The target is a bacterial 3-oxoacyl-[acyl-carrier-protein] reductase, with the sequence MLENKVALVTGAGRGIGRQIALTLAKEGATVVVNYNGSRERAEGVVAEIENAGGKAEAYGCDVSDFEACQEMINNVINKYGHLDILVNNAGITRDGLIMKMKEEDFDAVLNTNLKGTFHTIRHSARQMLKQKSGKIINISSVSGVMGNAGQANYAASKAGVIGLTKTMARELASRGITVNAVAPGFIETEMTEVLSDSVKEHACEQIPLGRFGKAEDVAELVAFLASEKGNYITGQVLCVDGGMSI

The starting design is a 68-residue helical minibinder, with the sequence SEEEEEKEVEELAVKVAEVLKDSDDEDDIDEAVSEHRSILRFIGNKIAYEMNDELKEMIKEAKKKLKQ

The two are predicted to dock like this:
Amino acid sequence: MLENKVALVTGAGRGIGRQIALTLAKEGATVVVNYNGSRERAEGVVAEIENAGGKAEAYGCDVSDFEACQEMINNVINKYGHLDILVNNAGITRDGLIMKMKEEDFDAVLNTNLKGTFHTIRHSARQMLKQKSGKIINISSVSGVMGNAGQANYAASKAGVIGLTKTMARELASRGITVNAVAPGFIETEMTEVLSDSVKEHACEQIPLGRFGKAEDVAELVAFLASEKGNYITGQVLCVDGGMSI
Amino acid sequence: SEEEEEKEVEELAVKVAEVLKDSDDEDDIDEAVSEHRSILRFIGNKIAYEMNDELKEMIKEAKKKLKQ
């Protein structure tokens, strides 16, 4: 469904970002796997894609760095001639209760999660407008939709991503560009496997579908939104949370 | 009970440290802390609800011991 498309996925070396990269490549896209930190993890994702017959490359960039993002986007455009799919997934957490939250931790989270999303869109917009095509999918969170104790910075950043999604959808629509947010709830990870059965059971009782989601649940929606099947969906916030935020 | 909740948090810290023993990335610890506190707070674990840096420090200490 994504043959001959070029996708950039930020924070794609692990977790949800990794699964998004794998899924887009399986659908035929060439995927740029952005990372900040572990090059080894990102190259592992590239190897998984290539072993499955897909096309990918890793690209190291801290999305909080405005000029580094410009270089990354320009390099992708120069190498491939176009950029069709932008998935903004890079993010960090620096949780803390409000009385003890440090200003630098608040700023660090906003600089990566919110400004990082702004940076990639800002540097991609001219190309997508010229193409008269583009699919921008921003990974928010249920924390940005409903809030979460101890996450004033993260929730603010992910809520800000929702506002950015809506304004960019309005601004870019005349050239056939769609911009949507996907807000995951509790998703199974390597980390959730260490939770006791009691803790998992209690959490699942409070999720309407009665289970944690999988990274594939998020990635399949991203792939749908990135395809021509998503052409009439823009400016939306789509929760992949088992009903957690209703 | 608070005693059971404290034990759950302490055992969780050890298990997370085992998963992260080979990671040098501080962001991995921060993400693990965020994910686990979010789940524990969601189910009403009062010890995790009131924690700030304590889980992170427990994980760091447990990782140190694993490298010995």

On the target, the site comprises a largely polar loop from I92 to L97, the nearby arginines R14 and R41, a short loop from N148 to Q151, and a more hydrophobic surface formed by F186, the helices between E190 and Q206, and their neighbours. The binder's second helix supplies most of the contacts, flanked by its first and third. All structures and effects described here are computed, and none has been confirmed by experiment. Each step makes replacements in the incumbent, the best binder so far, and is judged against it.

The first step is E31D/Y49V/L55I. E31, in the second helix, forms a salt bridge with target R14. In the third helix, Y49 rests on target A149 and L55 has no consistent partner. The variant is a far poorer predicted binder and cannot be placed reliably on the target. Two side chains at the interface shrink at once, but the loss cannot be assigned to any one replacement.

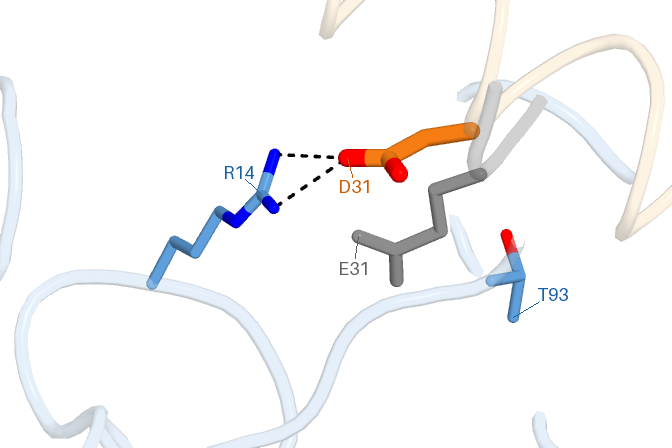
E31D beside target R14 and T93, with the old side chain in gray, the new one in orange and target residues in blue. Throughout, dashed lines are the polar contacts of just the one model drawn; a bond that most other predictions lack is treated as absent in the text.

L12I alters a first-helix leucine that lies against target V194 and L195. It is predicted to be harmless, with no clear gain. Isoleucine keeps L195, while binder H36 picks up V194, so the two isomers seem to cover this hydrophobic patch about equally well. The starting design remains the incumbent.

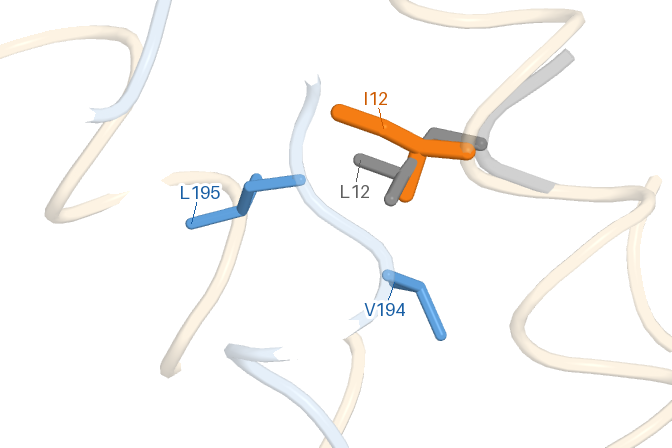
L12I with target V194 and L195.

E35A removes a second-helix carboxylate that hydrogen bonds to target T189. The modelled interface is essentially unchanged, and the replacement is not retained. Alanine makes no lasting contact, which suggests that the glutamate contributes little, although a new salt bridge from binder D25 to target R41 may offset some loss.

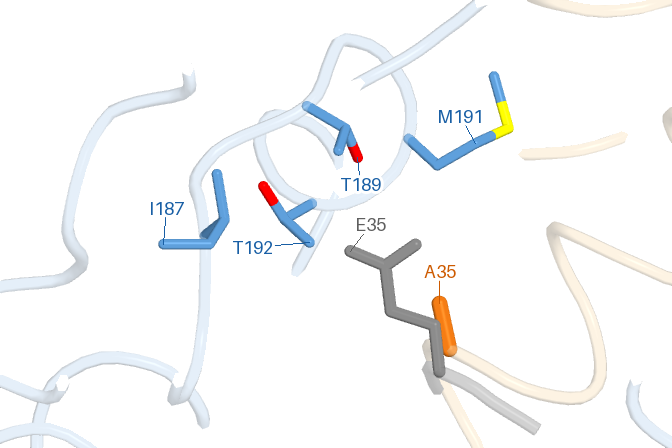
E35A with target I187, T189, M191 and T192.

D30Y/E31D/I43V acts at both ends of the second helix. D30 has a salt bridge to target R94 and a backbone hydrogen bond to T93, E31 pairs with target R14, and I43 fits against target V199, H202 and A203. Together the replacements are predicted to destabilize the complex severely, leaving no dependable binding mode. Valine may underfill the space at position 43, but its effect is not isolated.

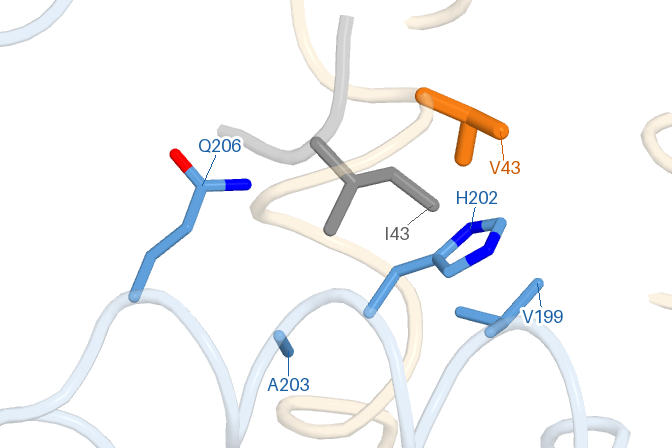
I43V, laid onto the earlier design's pose, with target V199, H202, A203 and Q206.

D30Y/H36A/Y49V replaces the aspartate paired with target R94, the tyrosine on target A149, and a second-helix histidine that touches target M191 and L195 and hydrogen bonds to the M191 backbone. The result is a far better predicted binder and becomes the incumbent. Y30 gives up the salt bridge but stays against R94 and keeps the backbone bond to T93. V49 reaches L97 as well as A149, and A36 has no regular contact. Removing the bulky histidine may let the helix settle closer, since binder E35 now meets M191 and R37 meets D95. Credit belongs to the set, however, and both D30Y and Y49V have already appeared in much poorer combinations.

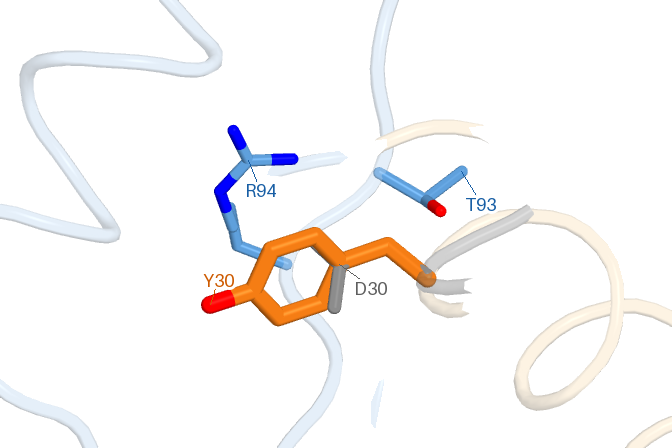
D30Y with target T93 and R94.

D27W exchanges an aspartate at the start of the second helix, salt-bridged to target R94, for a large aromatic residue. This is predicted to be harmful. Tryptophan lies against I92 and R94, but the ion pair is gone, and binder R37 loses touch with target G150. With position 30 now neutral, R94 probably benefits more from a nearby negative charge than from another ring.

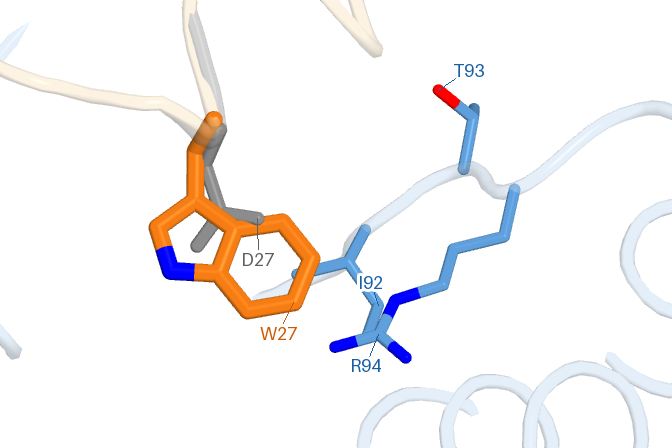
D27W with target I92, T93 and R94.

E31Q/S34N/R41M lies wholly in the second helix. E31 pairs with target R14, S34 sits on target T93 and hydrogen bonds to D95 and Q151, and the binder's R41 only grazes target A149. The modelled interface deteriorates sharply, and no trustworthy arrangement emerges. Neutralizing the partner of R14 and crowding the serine's small polar niche are both plausible causes.

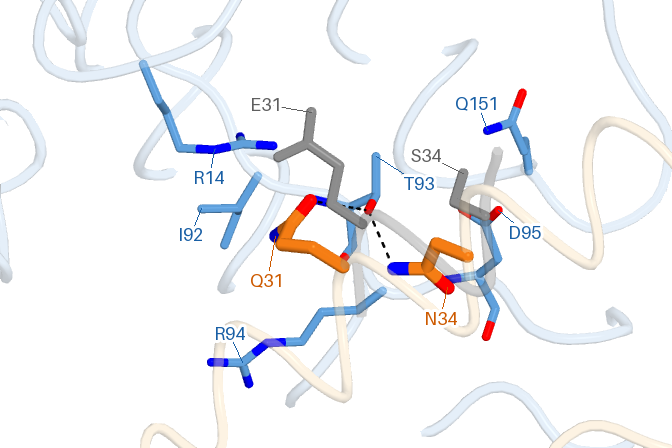
S34N and E31Q with target R14, T93, R94, D95 and Q151.

In E8D/Y30L/L40A, the original first-helix glutamate brushes target V199, Y30 lies along target R94, and L40, in the second helix, leans on V199. This variant is a much poorer predicted binder, with an uncertain position on the target. The likely cost is the loss of nonpolar surface at two separate parts of the interface, though their shares are unknown.

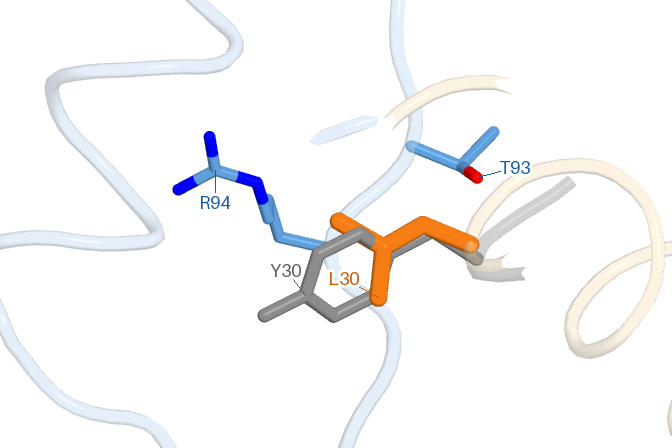
Y30L with target T93 and R94.

I43F enlarges the residue that contacts target V199, H202 and A203 and makes a backbone hydrogen bond to H202. The single replacement is predicted to be strongly destabilizing. Phenylalanine still touches V199 and H202 but loses A203 and the hydrogen bond. Binder L12 and L40 also part from target L195 and V199, and binder F42 loses its backbone bond to Q206. The ring appears too large for this space and probably pries its neighbours away.

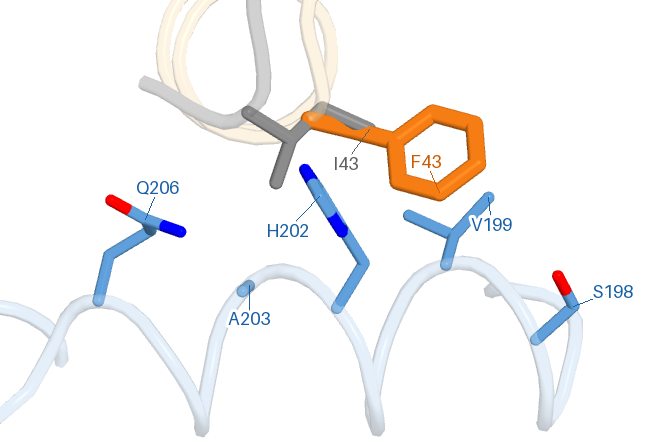
I43F with target S198, V199, H202, A203 and Q206.

I39E/V49G/N52K changes the second-helix isoleucine nestled among target F186, L195 and F212, the valine on target L97 and A149, and a third-helix asparagine that hydrogen bonds to the backbone of target D95. The combination is predicted to be very harmful and yields no credible placement. Burying a carboxylate among hydrophobic residues is usually costly, and glycine both removes a contact and tends to weaken a helix, so either could be responsible.

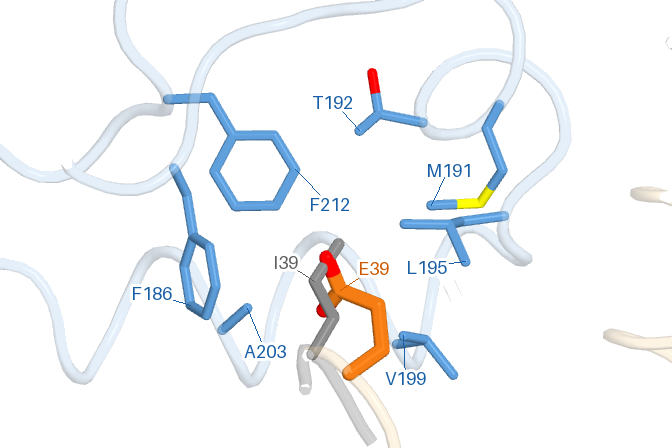
I39E, laid onto the earlier design's pose, with target F186, M191, L195, V199 and F212.

Y30W swaps the ring lying against target R94 for a larger one. The modelled interface neither improves nor deteriorates appreciably, and tyrosine stays. Tryptophan preserves the R94 contact and the backbone bond to T93, and also leans on T93, while binder E35 loses contact with T189. The position evidently has room for either aromatic residue.

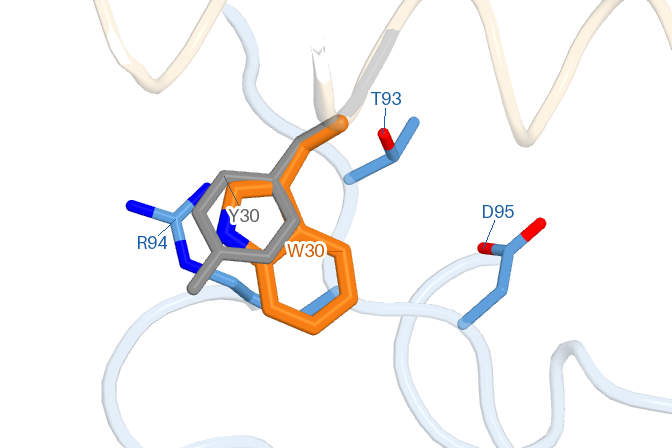
Y30W with target T93, R94 and D95.

E8R/E50D/N52D involves E8, at the fringe of target V199, and two third-helix residues: E50, which touches target L97, and N52, bonded to the backbone of target D95. These replacements are predicted to destabilize the complex. R8 finds no stable partner, D50 only skims L97 and K100, and D52 only skims D95 and G96. Aspartate lacks the amide hydrogen that asparagine can donate and brings a like charge near D95, which may loosen the third helix. Consistent with this, binder V49 loses A149.

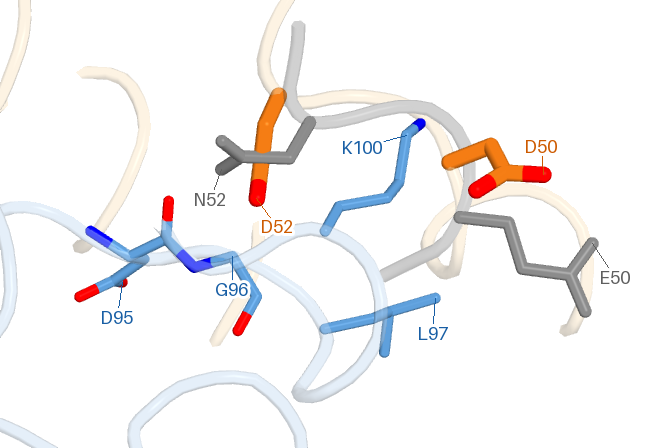
N52D and E50D with target D95, G96, L97 and K100.

D27E/S38H/L40M modifies the second helix where D27 pairs with target R94, S38 hydrogen bonds to target N148, and L40 meets target V199. The variant is a poorer predicted binder. E27 keeps the salt bridge and M40 keeps V199, whereas H38 presses against N148 and F186 without the hydrogen bond. The bulkier residue at position 38 is thus the leading suspect, though it is not tested alone.

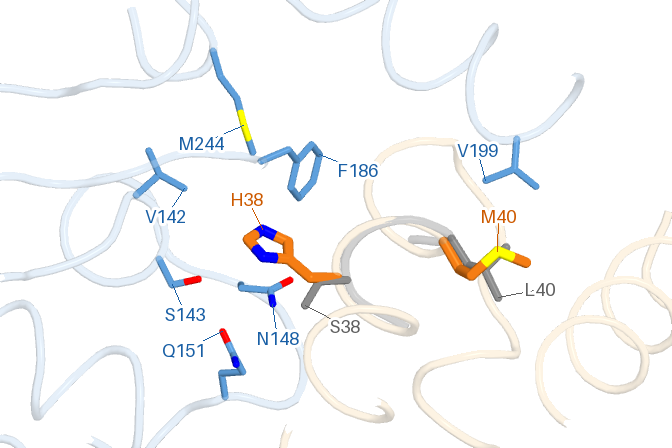
S38H and L40M with target S143, N148, Q151, F186, V199 and M244.

R41Y replaces the binder arginine that makes only glancing contact with target A149. It is predicted to be helpful and is carried forward. Tyrosine rests firmly on A149, and a flat, rigid ring probably covers this small nonpolar residue better than a flexible, charged chain does.

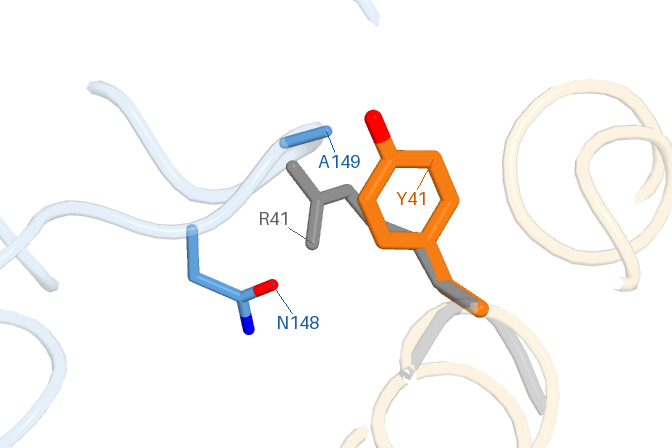
R41Y with target N148 and A149.

L12I/E31D/E35L revisits the leucine on target L195, the glutamate paired with target R14, and the glutamate that bonds to target T189 and touches M191. The modelled interface improves, and the variant becomes the incumbent. I12 keeps L195, and D31 retains the R14 salt bridge while adding a hydrogen bond to T93. L35 trades the T189 bond for contacts with F186, M191 and T192, and binder S38 also gains F186. Since alanine was tolerated at position 35, leucine plausibly fills a hydrophobic recess that glutamate used poorly, but the three effects are not separated. Aspartate at 31, present in two much poorer variants earlier, is acceptable in this setting.

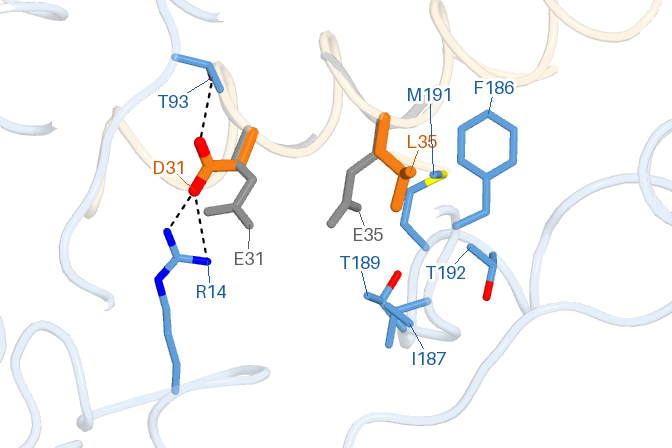
E35L and E31D with target R14, T93, F186, T189, M191 and T192.

This design is the best overall. It carries L12I/D30Y/E31D/E35L/H36A/R41Y/Y49V, has a confidently modelled interface, and is a far better predicted binder than the starting design. Its sequence is SEEEEEKEVEEIAVKVAEVLKDSDDEDDIYDAVSLARSILYFIGNKIAVEMNDELKEMIKEAKKKLKQ

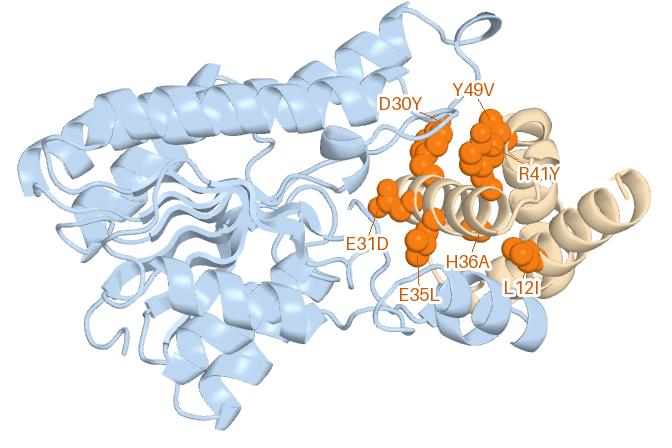
The final complex, with the target in pale blue, the binder in pale orange and the side chains that differ from the start as orange spheres.

The predictions favor a binder whose central helix matches both the polar and the hydrophobic parts of this site. At the polar end, they favor acidic residues at binder positions 27, 28 and 31, facing target R94, R14 and R41, with tyrosine or tryptophan at 30 along R94. Small hydrogen-bonding serines at 34 and 38 address target D95, Q151 and N148. Further along, binder L35, I39, L40, F42 and I43 cover the target surface from F186 to I207, beside a small alanine at 36. On the flanks, leucine or isoleucine at 12 meets target L195, Y41 and V49 cover target A149, and N52 bonds to the backbone of target D95.

The clearest things to avoid, each modelled alone, are phenylalanine at 43 and tryptophan in place of the acid at 27. Evidence from combined replacements also argues, less firmly, against a charge at 39, larger residues at 34 or 38, loss of the acid at 31, smaller side chains at 40 or 43, glycine at 49, and a charged residue at 52.